# A nanobody against a ChrR-like cupin domain

The target was a ChrR-like cupin domain-containing protein from Sphingomonadales.

Target sequence: MSAEDTPELAYDISQCVHRADLVPEALALWDGTALPGLVLRRLADGSLRSALATPAQGWQATSARADGALTQLFVLEGQVRIGKSLLGPCGFAVLPGDRPLDVEVLADSEWIVIVDAPVEGTSPEPVLHADCRAIDPFVPVIEGRRLDGFERRVLWLDPRSGADTRLLKVPPRFGGVGGGNWHPVEEEIFCIEGDIQPDDTRPMKAGSFLWNPARSIHGFNERTEGGCMLLEWHDGPWDLHLA

Starting nanobody, numbered sequentially along the chain: QVQLQESGGGLVMTGGSLRLSCAVSGRTSGVYTVAWFRQAPGKEREFVSGMNYHLEMVYSADSVKDRFTISRDKTKNTVYLQMNSLKPEDTAVYYCAALVRPRVGVSTEPEDYDYWGQGTQVTVSS

A model of the two together, with the target as the first chain:
């Protein structure tokens, strides 16, 4: 990305939506399929980036995309077979569009689904986790300080682009006075359970989605009373910069 | 493309402390991990402590995890290794290394690192 393509730092451009306020539509996740769900974010060209999919038991597809782009799928509820693997709640898959697998919904399900931008290089092998809670967590460290009570799990990192997907557990009664921060990449967050106020004005609860555009300044006075579990994903190498 | 310069080594008594610095310069935007390794005379280079910038992940070898702390100052592009409760067994040349590829975790294998500093001597006397 050249200097002319780098967005300026900007305040108050983050967007928060809640699933209860969204209207169902057919999602263009995999070619030739009709996947019901709620769109969380589209790219500027109108293409799907992120959604909450709600397939019923018996729904089937092949995970193909002609553009070869990766799709990601995180199971919030239900059960799905992908290839030979069985995924329940907290199951996760990365599915290259040029290496499709069969998908069969075994119980009414809810998924977070993500369409990655096509990236040059050999597509990775599919990634399948039956339950991401089996991935060992680590405690994040910011400026030499451990964030005790936090647990981060990396679900995926694309070695071609640096894009990643993570789970973050935030402990109850976390919070305090904090300045804003920004990241050089797009950040999207879904609240799986619990609650969090990522800034003074945008309360999130289970089913809330937050988009922090690249170089947006956000995170003022982040706090939670009861703790939460967040799914977080980025389109490139994330880093934390204080405002 | 990336240059690493260690400093802060020296002679210290058992139980003492030192802080090593690794100044990172050049094309620093591509650096994913910075780690410290050490090499004692007649031994292989071994992992000490490292930091994956993009995951906020720190990992340290078991022998040092309660005594050494790694940290980063982004404004100076410098990584520090705070070494406390030093022992004679910590005597070595300490090297910082940078990995410039996207990676999960902190690699403990010297072969995975792309750029290396010249090293700084730490000597812990009885």
């Amino acid at each position: 990305m050249s200097a002319e393509d780098t967005p300026e730092l900007a305040y108050d451009i983050s967007q928060c939506v809640h699933r209860a306020d969204l209207v169902p539509e057919a999602l263009a996740l995999w070619d030739g399929t009709a996947l019901p769900g709620l769109v969380l974010r589209r790219l500027a060209d109108g293409s799907l980036r992120s959604a909450l999919a709600t397939p019923a038991q018996g729904w089937q597809a092949t995970s193909a995309r002609a553009d070869g782009a990766l799709t990601q799928l995180f199971v919030l509820e239900g059960q799905v077979r992908i290839g030979k693997s069985l995924l329940g709640p907290c199951g996760f898959a990365v599915l290259p569009g040029d290496r499709p697998l069969d998908v069969e919904v075994l119980a009414d399900s809810e998924w977070i689904v993500i369409v990655d931008a096509p990236v040059e290089g050999t597509s990775p092998e599919p990634v399948l986790h039956a339950d991401c809670r089996a991935i060992d967590p680590f405690v994040p460290v910011i400026e030499g300080r451990r964030l005790d009570g936090f647990e981060r799990r990396v679900l995926w990192l694309d070695p071609r682009s640096g894009a990643d997907t993570r789970l973050l557990k935030v402990p109850p009664r976390f919070g305090g006075v904090g300045g804003g921060n920004w990241h050089p990449v797009e950040e999207e967050i879904f609240c799986i359970e619990g609650d969090i106020q990522p800034d003074d004005t945008r309360p999130m609860k289970a089913g809330s989605f937050l988009w922090n555009p690249a170089r947006s300044i956000h995170g003022f006075n982040e706090r939670t009373e009861g703790g939460c579990m967040l799914l977080e994903w980025h389109d490139g190498p994330w880093d934390l910069h204080l405002a | 493309q990336v240059q690493l310069q260690e400093s802060g080594g020296g002679l210290v008594m058992t139980g003492g402390s030192l802080r090593l610095s690794c100044a990172v310069s050049g094309r620093t935007s591509g650096v994913y991990t910075v780690a410290w390794f050490r090499q004692a005379p007649g031994k292989e280079r071994e992992f000490v402590s490292g930091m994956n910038y993009h995951l906020e992940m720190v990992y340290s070898a078991d022998s040092v995890k309660d005594r050494f702390t790694i940290s980063r100052d982004k404004t100076k592009n410098t990584v520090y290794l705070q070494m406390n409760s030093l022992k004679p067994e910590d005597t070595a040349v300490y090297y910082c290394a940078a990995l410039v590829r996207p990676r999960v975790g902190v690699s403990t294998e010297p072969e995975d690192y792309d750029y290396w500093g010249q090293g700084t001597q730490v000597t812990v006397s009885s």

Nothing was tested at the bench; all structures and effects on binding are a model's predictions.

## CDR2 and CDR3 at the target's strands

Round 1 made the change L55→F in CDR2. The binder's L55 had rested against the target's V154, with a backbone hydrogen bond to R152. Binding-wise, the variant was predicted to be improved, and it became the current lead. F55 kept those contacts and also reached the target's F138, L157, D164 and R166, while the binder's H54 gained a hydrogen bond to D164. The broad aromatic ring probably covered a patch that leucine had only partly filled.

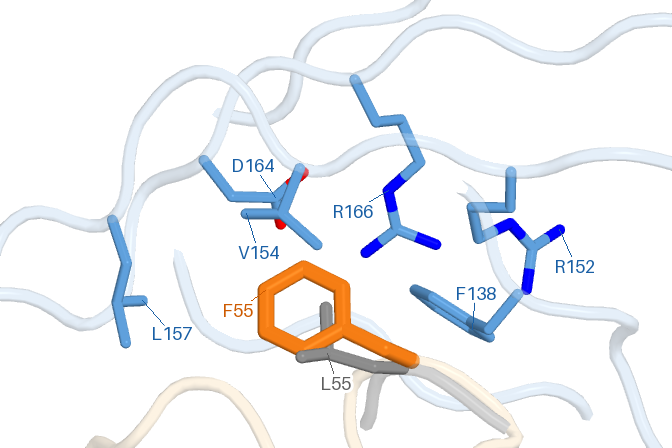
L55→F beside the target's F138, R152, V154, L157, D164 and R166, with the old side chain gray, the new one orange and target residues blue. Throughout, dashed lines are the polar contacts of just the one model drawn; some don't hold up in repeat predictions, and the text doesn't count them.

Round 2 paired H54→N with V104→I in CDR3. H54 had lain against the target's G162, D164, P237 and W238, hydrogen bonding to D164 and, through its backbone, to R166. V104 had touched the target's V154 and L157. Against the target, the pair made for a far worse predicted binder. The model found no reliable placement for the nanobody, so there were no new contacts to read, and this round alone could not separate the changes.

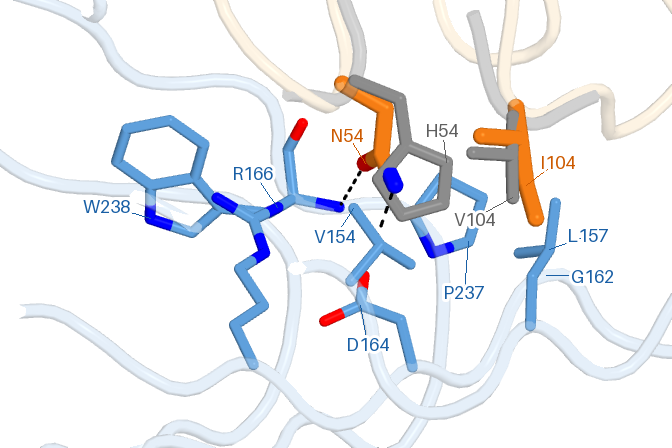
H54→N and V104→I with the target's V154, L157, G162, D164, R166, P237 and W238.

Round 3 tried V104→I alone, at the same contact with V154 and L157. With it introduced, we saw roughly steady predicted binding, and the lead kept valine. Isoleucine met the same residues, its extra carbon apparently adding little. This pointed to H54→N as the likelier problem in round 2, perhaps because asparagine lacks the surface of a ring.

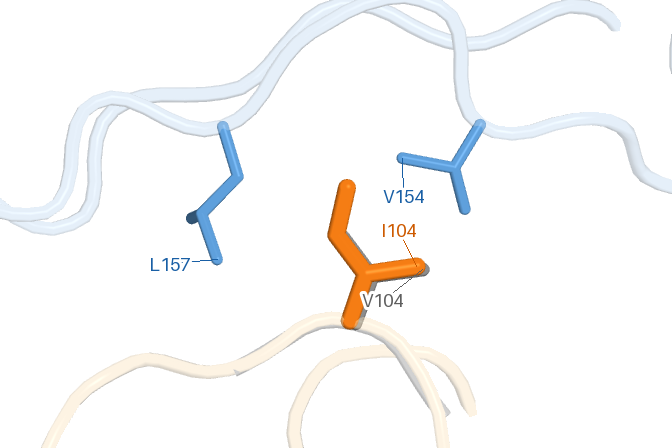
V104→I next to the target's V154 and L157.

## CDR2 along the target's F138–I142 loop

Round 4 made M57→L, where the binder's methionine had leaned on the target's F138. The variant was modelled as a worse binder than the current lead and was dropped. Leucine still touched F138, but H54 lost its hydrogen bond to D164. A long, flexible methionine may settle against the ring in a way that branched leucine cannot.

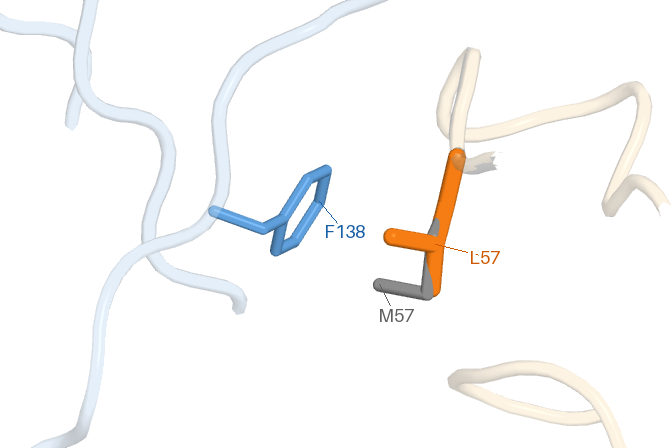
M57→L beside the target's F138.

Round 5 tried M57→G, removing the side chain that met F138. Binding-wise, the variant was predicted to be severely impaired. No dependable pose emerged. Glycine offers almost nothing for a ring to rest on, and it may also have loosened CDR2.

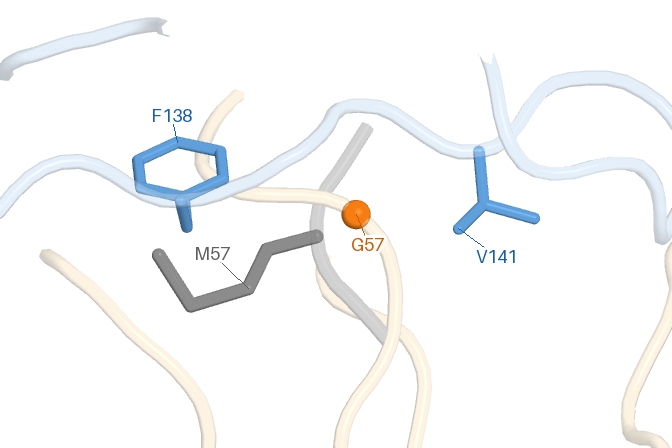
M57→G laid onto the earlier design's pose, with the target's F138 and V141.

Round 6 combined E56→K and M57→H. The binder's E56 had formed a salt bridge with the target's R152, touched I142 and W238, and shared a backbone-to-backbone hydrogen bond with V141; M57 had contacted F138. Together, the changes made for a much worse computed binder. The pose shifted. K56 kept V141 and W238 but traded I142 for P140 and the R152 bridge for one to D239, while H57 stayed on F138. The binder's framework R72 lost its own bridge to D239, and H54 its bond to R166. Lysine may have been repelled by R152 and competed with R72, though the histidine could also have contributed.

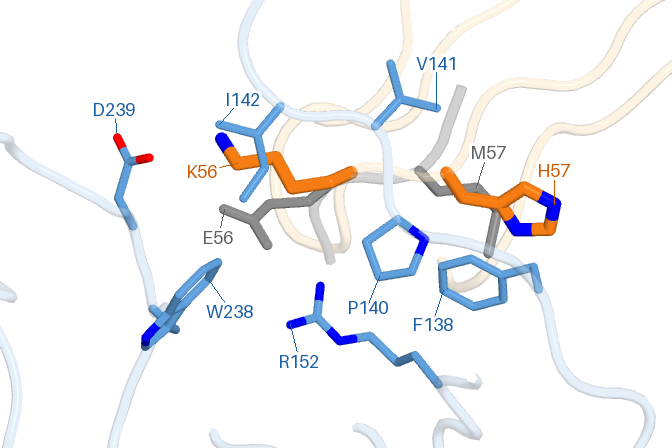
E56→K and M57→H among the target's F138, P140, V141, I142, R152, W238 and D239.

Round 7 made V58→T, where the binder's valine had sat against the target's V141. With it introduced, we saw looser predicted binding, and the lead stood. Threonine, nearly the same shape, still touched V141. The likely cost was a hydroxyl in place of a methyl at a nonpolar contact.

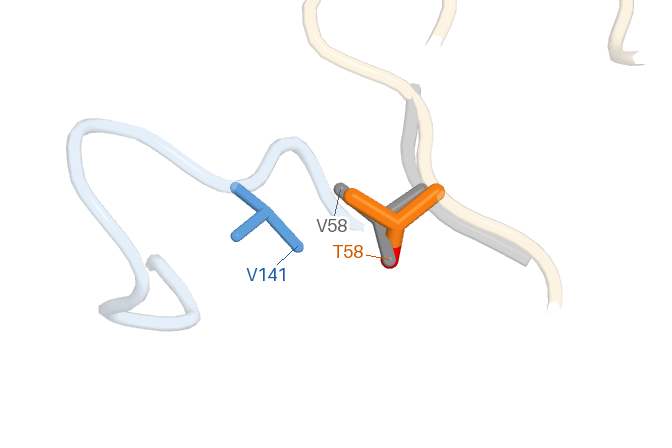
V58→T against the target's V141.

## The patch around the target's V154

Round 8 tried F55→I. The binder's phenylalanine had spanned the target's F138, V154, L157, D164 and R166, with its backbone bonded to R152. The variant was expected to be a far worse binder than the current lead. Isoleucine held on to F138, V154 and the backbone bond but no longer reached L157, D164 or R166. As with the original leucine, an aliphatic side chain seemed too small for this patch.

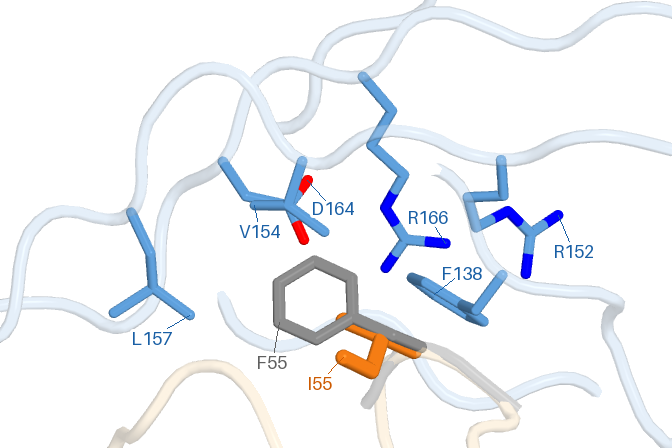
F55→I with the target's F138, R152, V154, L157, D164 and R166.

## CDR3, CDR1 and their surroundings

Round 9 made G105→E in CDR3, at a position with no lasting target contact. Binding-wise, the variant was predicted to be improved, and it became the current lead, now carrying F55 and E105. The glutamate made no lasting contact either, although the binder's E56 gained one with the target's P140. The contacts did not really explain the gain; replacing glycine may have steadied the loop.

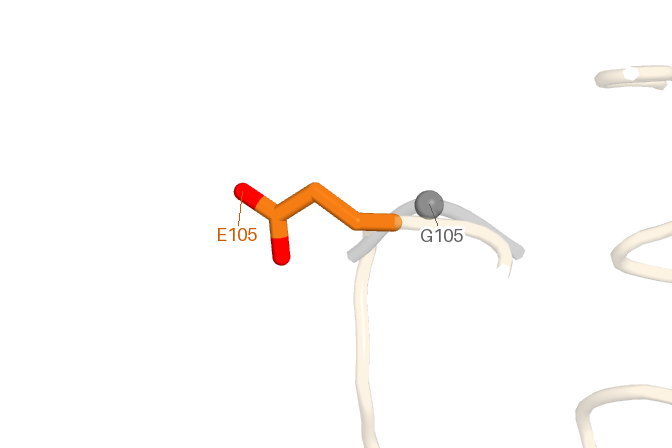
G105→E, with no target residue close enough to draw.

Round 10 repeated V104→I on this lead, where valine still touched the target's V154 and L157. Against the target, it made for an essentially unchanged predicted binder and was not kept. Isoleucine again met the same partners, suggesting that either side chain covered them adequately.

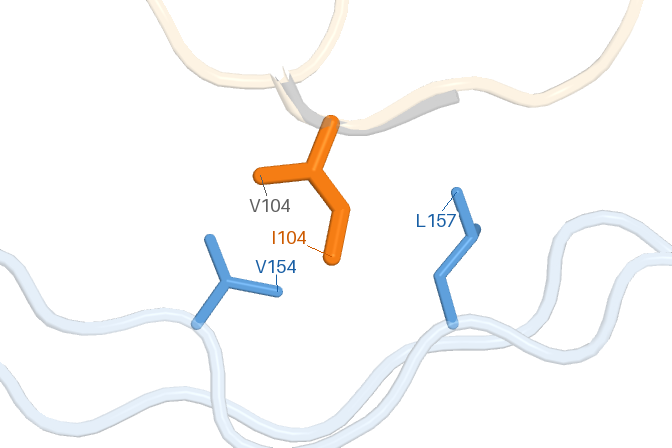
V104→I in the E105 background, beside the target's V154 and L157.

Round 11 made Y32→D in CDR1. The binder's tyrosine had only grazed the target's L157, G162 and P237. With the change introduced, we saw looser modelled binding, and it was set aside. Aspartate made no stable contact. The binder's H54 gained a contact with G162 but lost its hydrogen bond to the W238 backbone, E56 left P140, and P102 left P159. The tyrosine may have been bracing the neighbouring loops more than gripping the target.

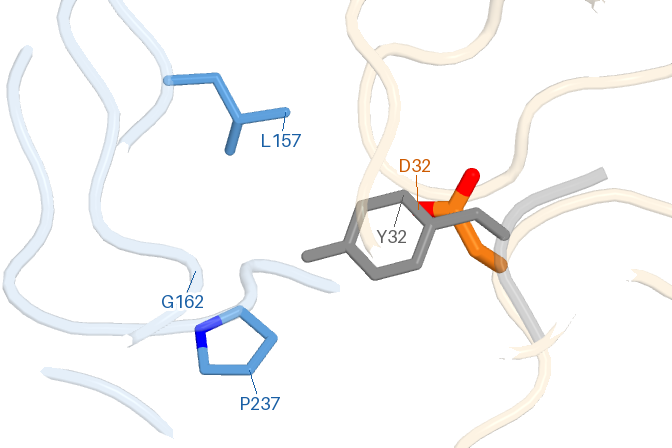
Y32→D near the target's L157, G162 and P237.

Round 12 tried E109→P, at a CDR3 position that stayed clear of the target. The variant was predicted to be about as good a binder as the current lead, which kept its glutamate. Proline also stayed clear, so neither charge nor backbone stiffness seemed to matter much there.

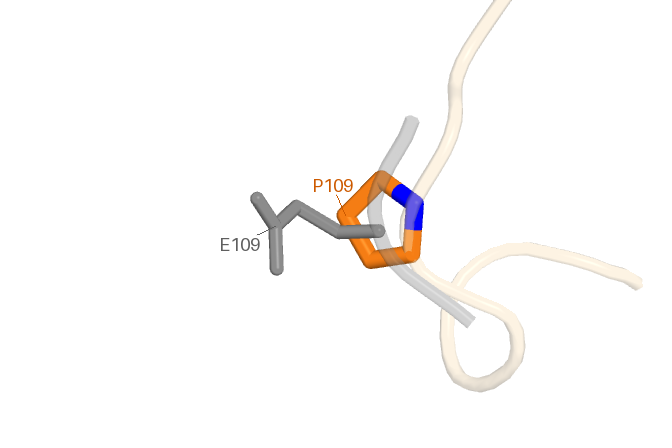
E109→P, with no target residue near enough to be shown.

Round 13 combined Y32→L and F55→P. Y32 had brushed the target's L157, G162 and P237, while F55 had covered the patch around V154 and bonded to R152 through its backbone. Binding-wise, the variant was predicted to be greatly impaired. The model could not place it with confidence. Proline removes the aromatic ring and constrains the backbone, making it a plausible cause, but neither change was tried alone.

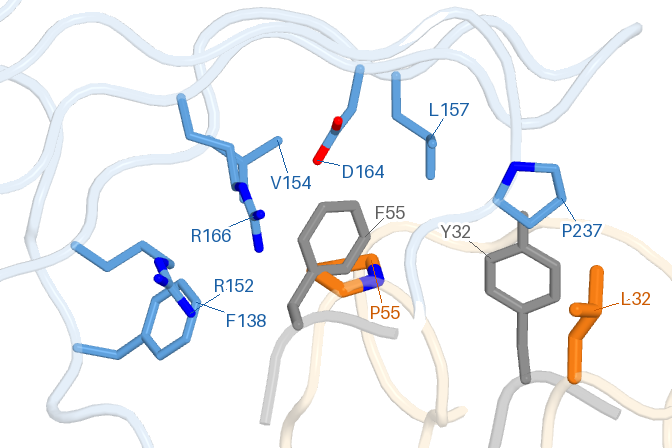
Y32→L and F55→P with the target's F138, R152, V154, L157, D164, R166 and P237.

## CDR2 at the target's P237–H241 loop

Round 14 made H54→F. In the current lead, the histidine touched the target's P237 and hydrogen bonded to the W238 backbone, while its own backbone bonded to R166. The change made for a roughly unchanged computed binder and was not adopted. F54 kept the R166 bond and lay against P237, W238 and D239, but the binder's F55 lost F138 and R72 lost its bridge to D239. Extra packing may have offset those losses. Taken with round 2, this suggested that a ring mattered more here than a polar side chain.

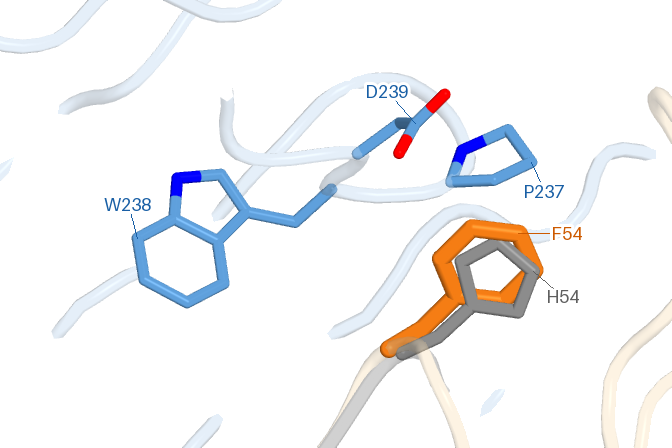
H54→F against the target's P237, W238 and D239.

Round 15 paired Y53→N with E56→L. Y53 had made only glancing contact with the target's D239. E56 had touched P140, I142 and W238, bridged to R152 and bonded backbone to backbone with V141. With both introduced, we saw tighter predicted binding, and the variant became the current lead. N53 just brushed W238 and D239. L56 gave up the salt bridge, kept the other contacts and added L240. The binder's framework K74 exchanged a hydrogen bond to the L240 backbone for contact with H241. Leucine plausibly suited these mostly nonpolar surroundings, but the gain could not be assigned to either change alone.

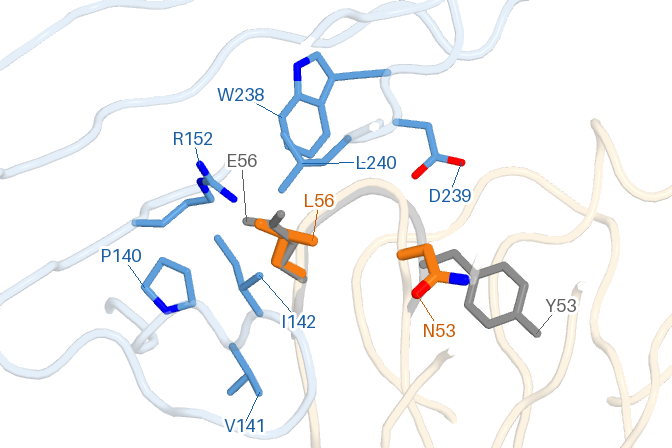
Y53→N and E56→L among the target's P140, V141, I142, R152, W238, D239 and L240.

## The best design and what the target wants

The best design carried Y53→N, L55→F, E56→L and G105→E. It was predicted to bind far better than the starting nanobody, with a confidently modelled interface.

Its sequence: QVQLQESGGGLVMTGGSLRLSCAVSGRTSGVYTVAWFRQAPGKEREFVSGMNNHFLMVYSADSVKDRFTISRDKTKNTVYLQMNSLKPEDTAVYYCAALVRPRVEVSTEPEDYDYWGQGTQVTVSS

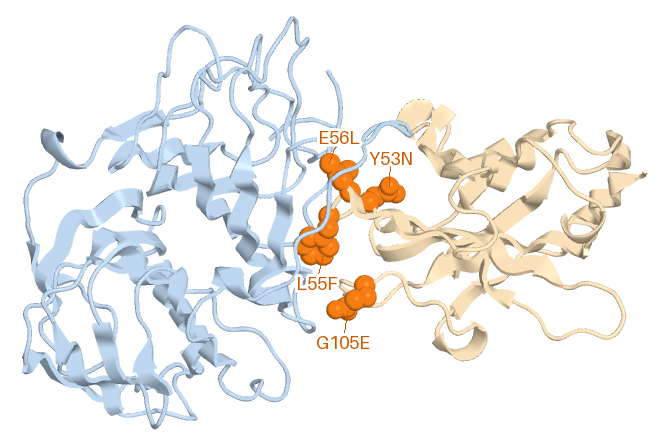
The whole final complex, with the target pale blue, the binder pale orange and side chains that differ from the start as orange spheres.

The predictions favor an interface carried by binder positions 54 to 58. They favor a ring at 54, histidine or phenylalanine, beside the target's P237, and phenylalanine at 55 across F138, V154, L157, D164 and R166. At 56, leucine alongside N53 suits the surface formed by P140, I142, W238 and L240, with no need for a bridge to R152. Methionine is preferred at 57 against F138, and valine at 58 against V141. Backbone hydrogen bonds to R166, R152 and V141 run beneath these side chains.

Around that core, the binder's R72 and K74 pair with the target's D239, and P102 lies against L157, P159 and G162, though none of these binder positions was varied. Position 104 accepts valine or isoleucine, and glutamate is favored over glycine at 105 for reasons that remain unclear.

The predictions argue against a smaller aliphatic residue at 55, leucine or glycine at 57, threonine at 58 and aspartate in place of Y32. Asparagine at 54, proline at 55 and lysine at 56 also look risky, although each appeared only with another change.